Student: The target is a bacterial NTP pyrophosphohydrolase MazG putative catalytic core domain-containing protein.

Target sequence: MRELIFKEISEEREKQDLKFGPQKHHPVEWCMILGEEVGEVQKAALESYFRYEGKNHDYAEYRKELIQVAAVVISMIESYDRNRK

Starting minibinder: MSLEEIAEELESSDSSLKRSLVDSVRDVIGLIEFLKELGIDDKRAKEAAEKVRERLEELVKNPVSYELMTNGIDALMEYMRAAREALQKHNQ

This is the structural model for those sequences.
Amino acid sequence: MRELIFKEISEEREKQDLKFGPQKHHPVEWCMILGEEVGEVQKAALESYFRYEGKNHDYAEYRKELIQVAAVVISMIESYDRNRK
Amino acid sequence: MSLEEIAEELESSDSSLKRSLVDSVRDVIGLIEFLKELGIDDKRAKEAAEKVRERLEELVKNPVSYELMTNGIDALMEYMRAAREALQKHNQ
């Protein structure tokens, strides 16, 4: 089960890499990007929690947003490793 | 209300949804101070910070709702973007 999750995250990371290419940000800027992504997770969760009209109420979008946040965190770590020194 | 007072009111709230935003508000407080220490005086970032204060004060003073929560989160997200852009501009 966990291995399938890692596969999903890897696929999302590759998709972002193909779409945006290598990203260069200062670590503080990366933290601000992460904050924006966390906001999307929160809104997706609230859509189901409040049963917002016209949306699924099964937290599927929340799960999708979590995969995207994980991919961003991988990008942050890659950036750190790439830019050390 | 100041952002510090807002964070305290959110932290003491009976609503778990309101409490869930406390760390985000404290992060914004920290970033405002960070930009200030760097001497960054950016109009968009200051306007975004004031919007955070306004939206979250509204959340503190009213029963929790989808609209008040999402308005607060949107303001927090906008601040992160404005602060990042201000920092990027400063470092160019």

Tutor: All structures and outcomes here are computed, so the verdicts reflect predictions, not measured affinities.

Student: What does M80Y do? Binder Met80 rests against target Met32.

Tutor: Predicted affinity rises, and this mutant becomes the incumbent. Tyr80 keeps Met32 and reaches target Gly35, where the absence of a side chain probably leaves room for the ring.

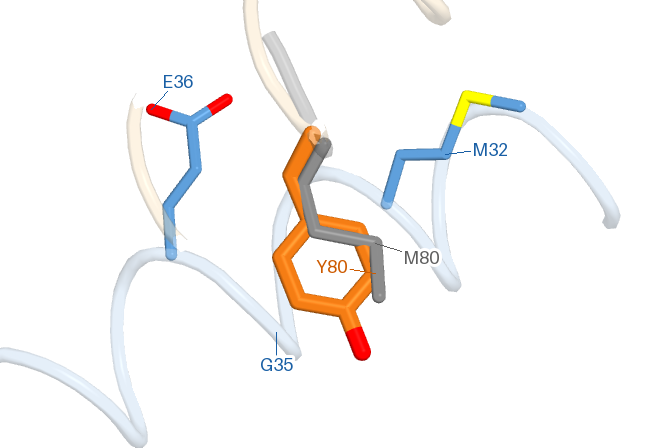
M80Y beside target Met32, Gly35 and Glu36, with the old side chain gray, the new one orange and target residues blue. These views use one predicted model apiece and draw its polar contacts as dashes; a bond that most other predictions lack is treated as absent in the text.

Student: And S65P/Y66F/Q88N? Binder Ser65 grazes target Phe50, Tyr66 lies against target Leu46, Phe50 and Tyr52, and Gln88 meets target Glu29.

Tutor: Predicted affinity falls sharply, so the incumbent stays. No reliable binding arrangement emerges, leaving no contacts to show which substitution is responsible.

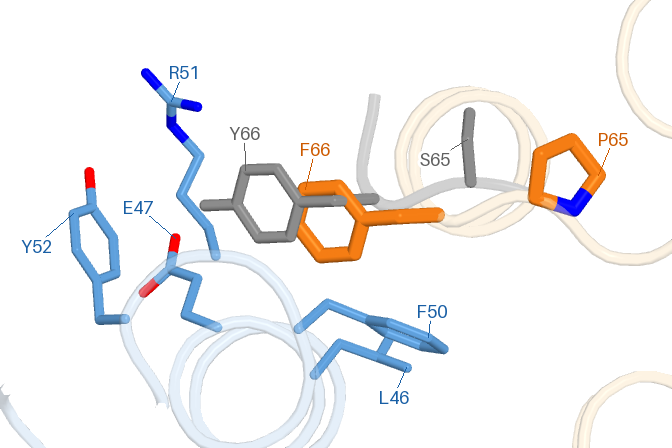
Y66F and S65P near target Leu46, Glu47, Phe50, Arg51 and Tyr52.

Student: Y66I/R84Q/Q88N also changes binder Tyr66 and Gln88, along with Arg84, which contacts target Glu29, Met32 and Ile33 and forms a salt bridge with Glu36.

Tutor: This is expected to reduce affinity and is dropped. Ile66 and Asn88 keep the old partners. Gln84 hydrogen-bonds to target Glu29 but lacks the salt bridge, and binder Leu17 loses target Leu46 and Tyr49. The missing charge may matter, though it isn't isolated.

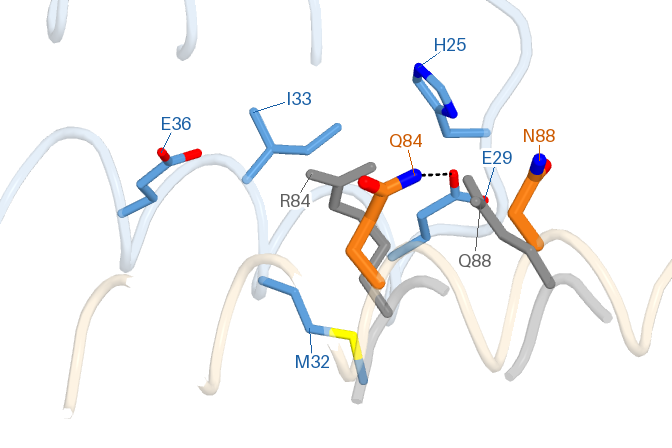
R84Q and Q88N with target His25, Glu29, Met32, Ile33 and Glu36.

Student: What about L31Y/Q88K? Binder Leu31 touches target Met32, while Gln88 sits against target Glu29.

Tutor: The pair is predicted to stabilize the complex, giving a new incumbent. Tyr31 retains Met32. Lys88 forms a salt bridge with Glu29 and hydrogen-bonds to target His25 and the Lys24 backbone. A positive charge plausibly suits that acidic spot, but either substitution could contribute.

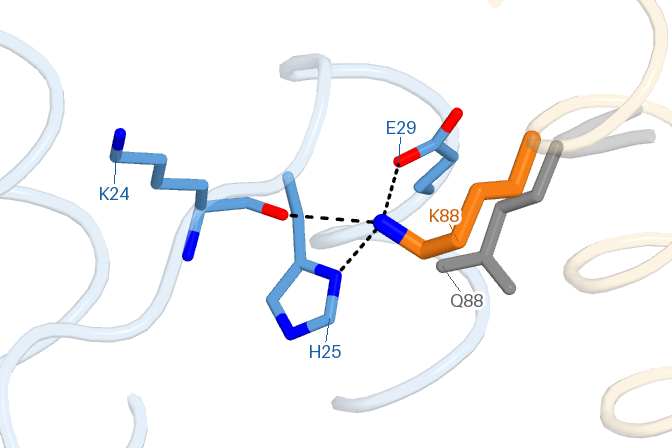
Q88K beside target Lys24, His25 and Glu29.

Student: In M77L/R81T, binder Met77 starts out across target Gly39, Glu40 and Lys43, and Arg81 pairs with target Glu36.

Tutor: Predicted affinity decreases greatly, and neither is kept. Leu77 touches Glu36 and Gly39 but misses Glu40 and Lys43, while Thr81 only brushes Glu36, without a salt bridge. Either loss might be costly.

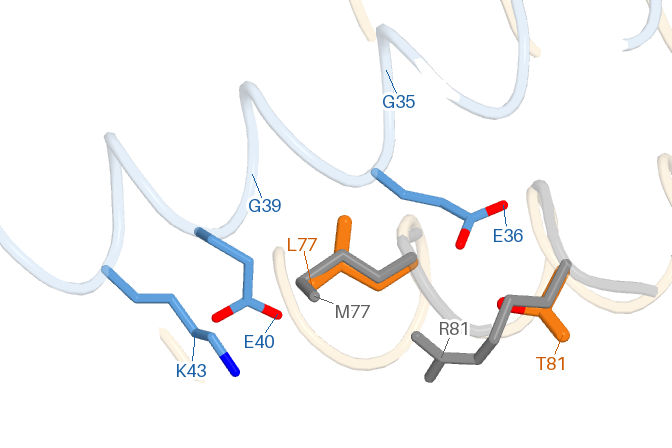
M77L and R81T with target Gly35, Glu36, Gly39, Glu40 and Lys43.

Student: How does Y80D fare? Binder Tyr80 now covers target Met32, Gly35 and Glu36.

Tutor: It is predicted to destabilize the complex, so tyrosine stays. Asp80 reaches only Met32, and binder Lys88 loses its hydrogen bonds to target Lys24 and His25. Aspartate likely covers too little surface and brings negative charge close to Glu36.

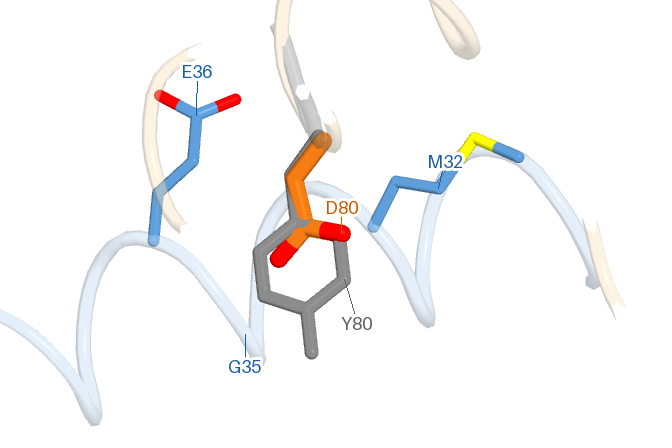
Y80D next to target Met32, Gly35 and Glu36.

Student: M69L replaces binder Met69, which leans on target Leu46.

Tutor: Predicted affinity is essentially unchanged, and the incumbent stands. Leu69 keeps Leu46 and adds target Phe50, while binder Leu17 loses Leu46. These hydrophobic contacts may offset one another.

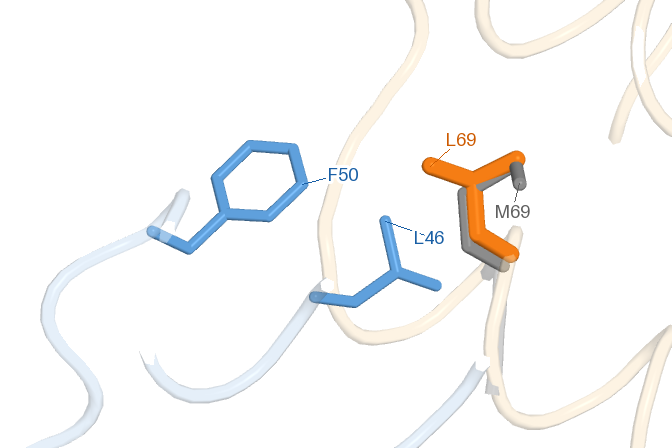
M69L with target Leu46 and Phe50.

Student: What happens with R84H, given binder Arg84's contacts with target Glu29, Met32 and Ile33 and its salt bridge to Glu36?

Tutor: Predicted affinity falls, and arginine remains. His84 preserves the packing but not the salt bridge, and binder Lys88's hydrogen bonds to target Lys24 and His25 disappear. Like glutamine, histidine is shorter and largely uncharged, suggesting this site favors a long cation.

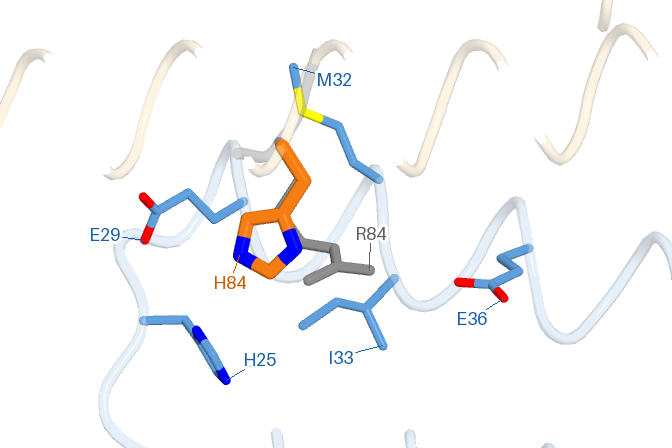
R84H among target His25, Glu29, Met32, Ile33 and Glu36.

Student: And I73L/L87M? Binder Ile73 contacts target Gly39 and Lys43; binder Leu87 contacts target Val28 and Glu29.

Tutor: Predicted affinity holds about steady, so the incumbent is retained. Leu73 trades Gly39 for target Gln42, and Met87 adds target His26 and Met32. Extra contacts need not bring an advantage.

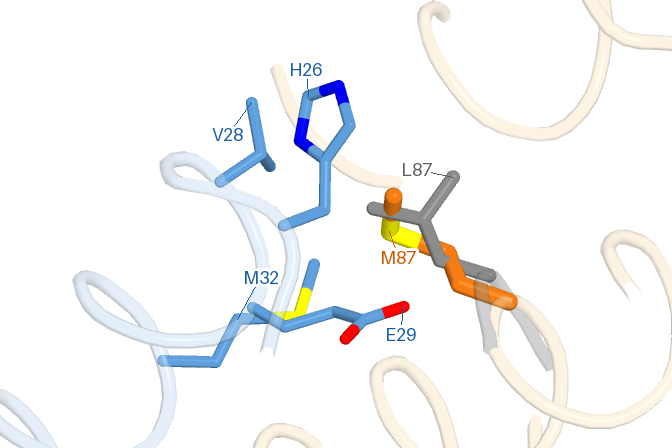
L87M beside target His26, Val28, Glu29 and Met32.

Student: Y66N changes only binder Tyr66, which sits against target Leu46, Phe50 and Tyr52.

Tutor: That is expected to reduce affinity substantially, and it is discarded. Asn66 still meets Phe50 and Tyr52 but loses Leu46. A small polar side chain probably covers this hydrophobic patch poorly.

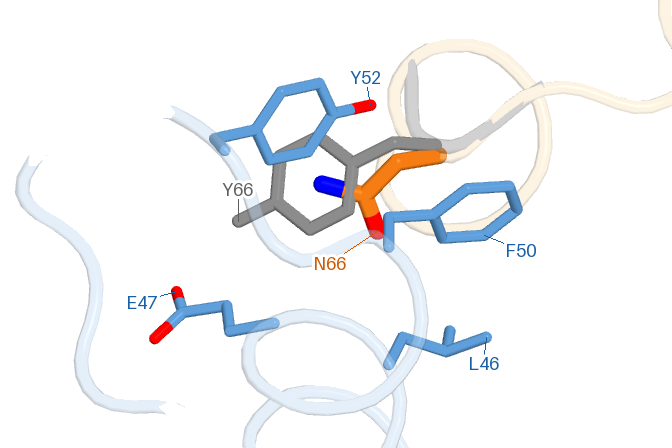
Y66N with target Leu46, Glu47, Phe50 and Tyr52.

Student: What of F34I, where binder Phe34 touches target Val28?

Tutor: There is little change in predicted affinity, and the incumbent stays. Ile34 has no persistent target contact, so phenylalanine's contact apparently contributes little.

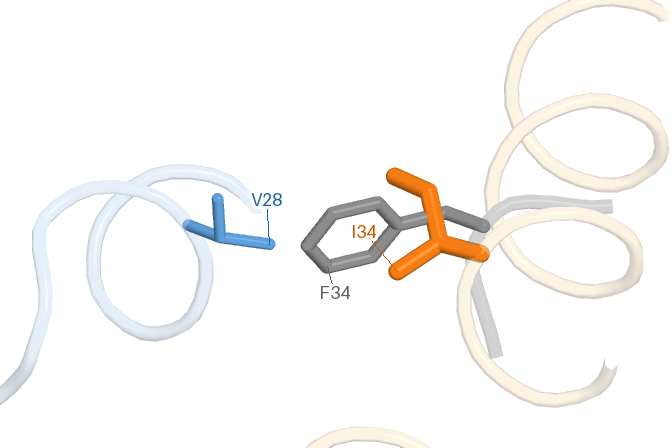
F34I near target Val28.

Student: Consider L17E/L21T/I73Y. Binder Leu17 lies on target Leu46, Tyr49 and Phe50, Leu21 skims target Gln42, and Ile73 meets target Gly39 and Lys43.

Tutor: The mutant is predicted to destabilize the complex severely and is set aside. It has no dependable docked structure. A charge in the hydrophobic patch or crowding by Tyr73 could be responsible, but the substitutions can't be separated.

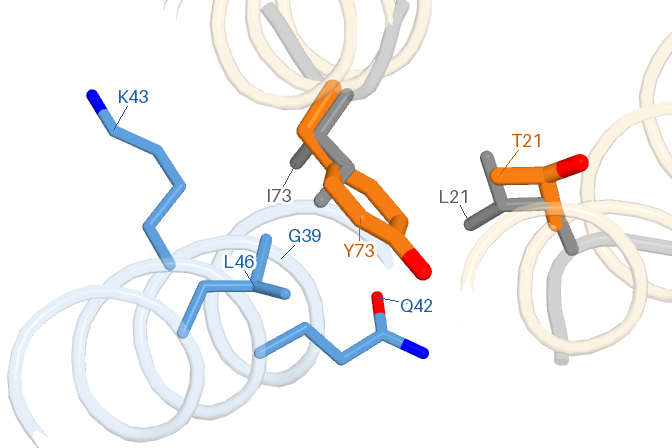
I73Y and L21T with target Gly39, Gln42, Lys43 and Leu46.

Student: F34Y returns to binder Phe34 and its contact with target Val28.

Tutor: Predicted affinity increases, making this the incumbent. Tyr34 keeps Val28, which binder Tyr31 now touches too. The new hydroxyl shows no hydrogen bond to the target, so the contacts explain little of the gain.

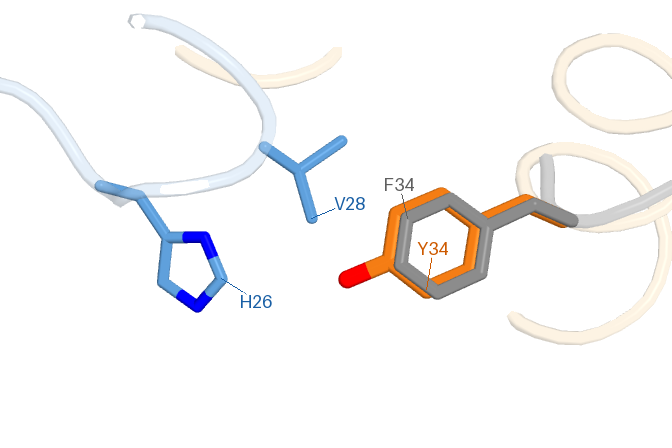
F34Y beside target His26 and Val28.

Student: And M69T, at the binder methionine resting on target Leu46?

Tutor: Predicted affinity drops steeply, so Met69 stays. Thr69 still touches Leu46, but binder Leu17, Met77 and Lys88 lose target Tyr49, Lys43 and His25, respectively. Since leucine is tolerated, the position may need a larger, helix-friendly hydrophobic residue.

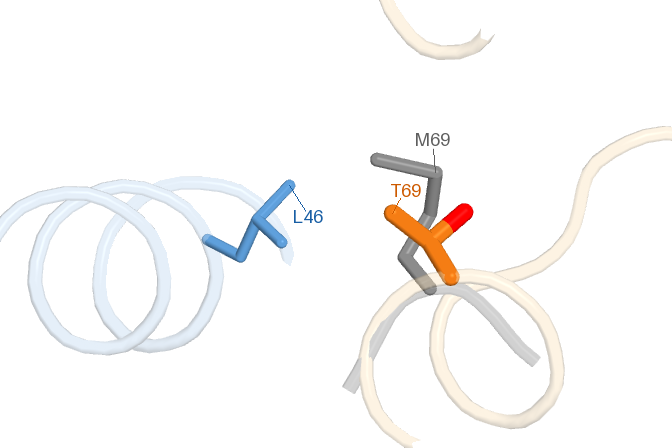
M69T with target Leu46.

Student: What about L21F/Y66H/D74Y? Binder Leu21 grazes target Gln42, Tyr66 contacts target Leu46, Glu47, Phe50 and Tyr52, and Asp74 forms a salt bridge with target Lys43.

Tutor: A large decrease in predicted affinity leaves the incumbent in place. No credible bound arrangement appears. Replacing Tyr66 and removing Asp74's charge are plausible causes, neither established by this mutant.

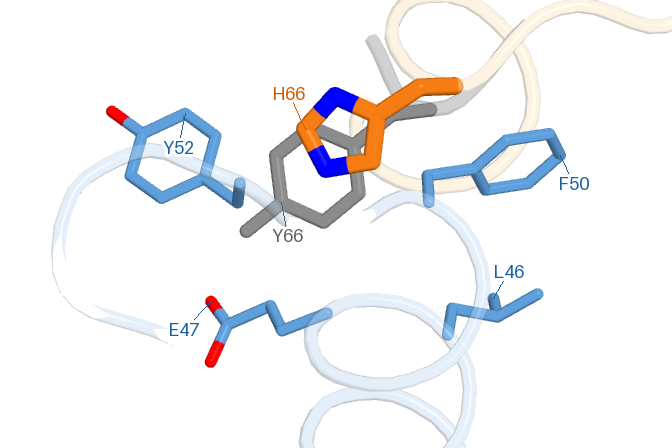
Y66H near target Leu46, Glu47, Phe50 and Tyr52.

Student: How does M77L do alone, with binder Met77 spanning target Gly39, Glu40 and Lys43?

Tutor: It is predicted to destabilize the complex markedly and isn't kept. Leu77 again exchanges Glu40 and Lys43 for target Glu36, and binder Lys88 loses its salt bridge to target Glu29. The setback therefore doesn't require R81T. Methionine's flexible, unbranched chain probably fits here better.

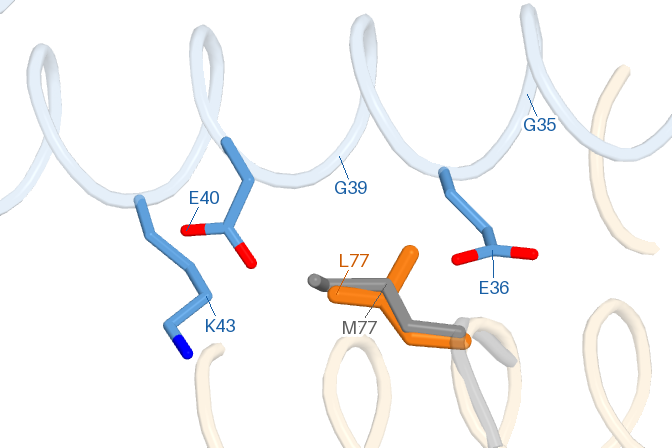
M77L with target Gly35, Glu36, Gly39, Glu40 and Lys43.

Student: L21I alters binder Leu21, which has only marginal contact with target Gln42.

Tutor: Predicted affinity hardly moves, and leucine stays. Ile21 is equally peripheral, which likely explains the tolerance.

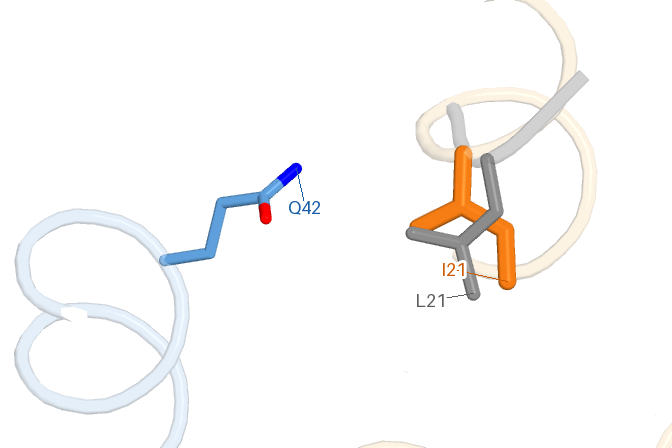
L21I near target Gln42.

Student: And S12R/S15D/Y80L? Binder Ser12 and Ser15 have no lasting target contacts, while Tyr80 covers target Met32, Gly35 and Glu36.

Tutor: Together they are expected to enhance affinity, and all are carried forward. Leu80 keeps the same partners, suggesting that a ring is unnecessary. Arg12 and Asp15 make no stable target contacts either, so the contacts don't explain the gain, and no single substitution can be credited.

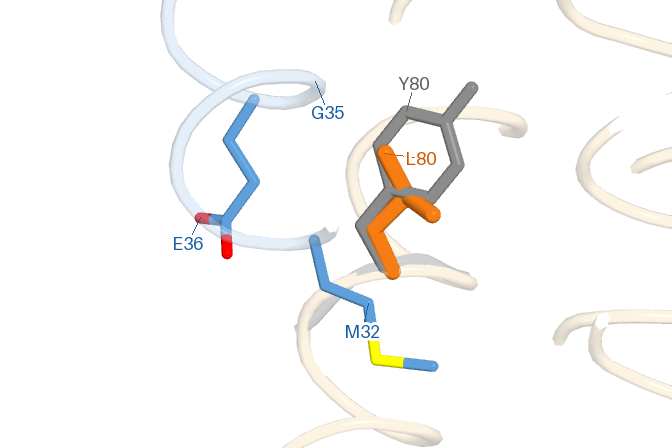
Y80L beside target Met32, Gly35 and Glu36.

Student: Which design is best overall?

Tutor: That last mutant, which carries S12R/S15D/L31Y/F34Y/M80L/Q88K relative to the start. Its predicted affinity is far higher, and its interface is modelled with confidence.

Final sequence: MSLEEIAEELERSDDSLKRSLVDSVRDVIGYIEYLKELGIDDKRAKEAAEKVRERLEELVKNPVSYELMTNGIDALMEYLRAAREALKKHNQ

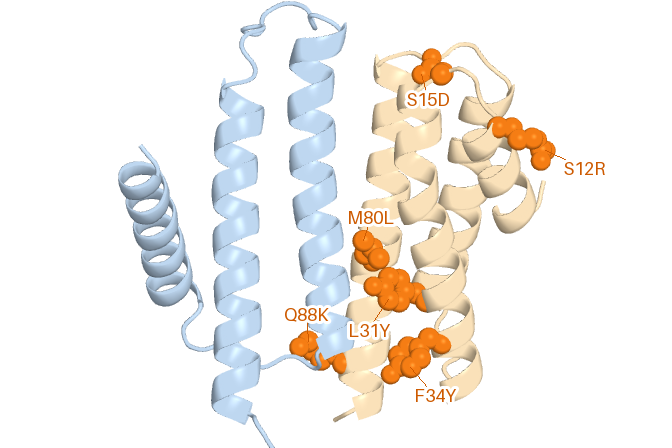
The final complex, with the target pale blue, the binder pale orange and side chains that differ from the start as orange spheres.

Student: What does this target want from a binder?

Tutor: The predictions favor hydrophobic cover over target Leu46, Tyr49, Phe50 and Tyr52, supplied by binder Leu17, Tyr66 and methionine or leucine at 69. Along the binder's fourth helix, they favor Met77 over target Gly39, Glu40 and Lys43, and leucine or tyrosine at 80 over target Met32, Gly35 and Glu36. Binder Tyr31 and Tyr34 sit at target Val28.

The favored design also matches charges: binder Arg81 and Arg84 with target Glu36, Lys88 with target Glu29, and Asp74 with target Lys43. Of these, only Arg84 is changed alone.

The predictions argue against small polar residues at binder 66 and 69, leucine at 77, aspartate at 80 and giving up arginine at 84. Conservative substitutions at 21, and at 73 and 87 together, look tolerable but offer no predicted gain.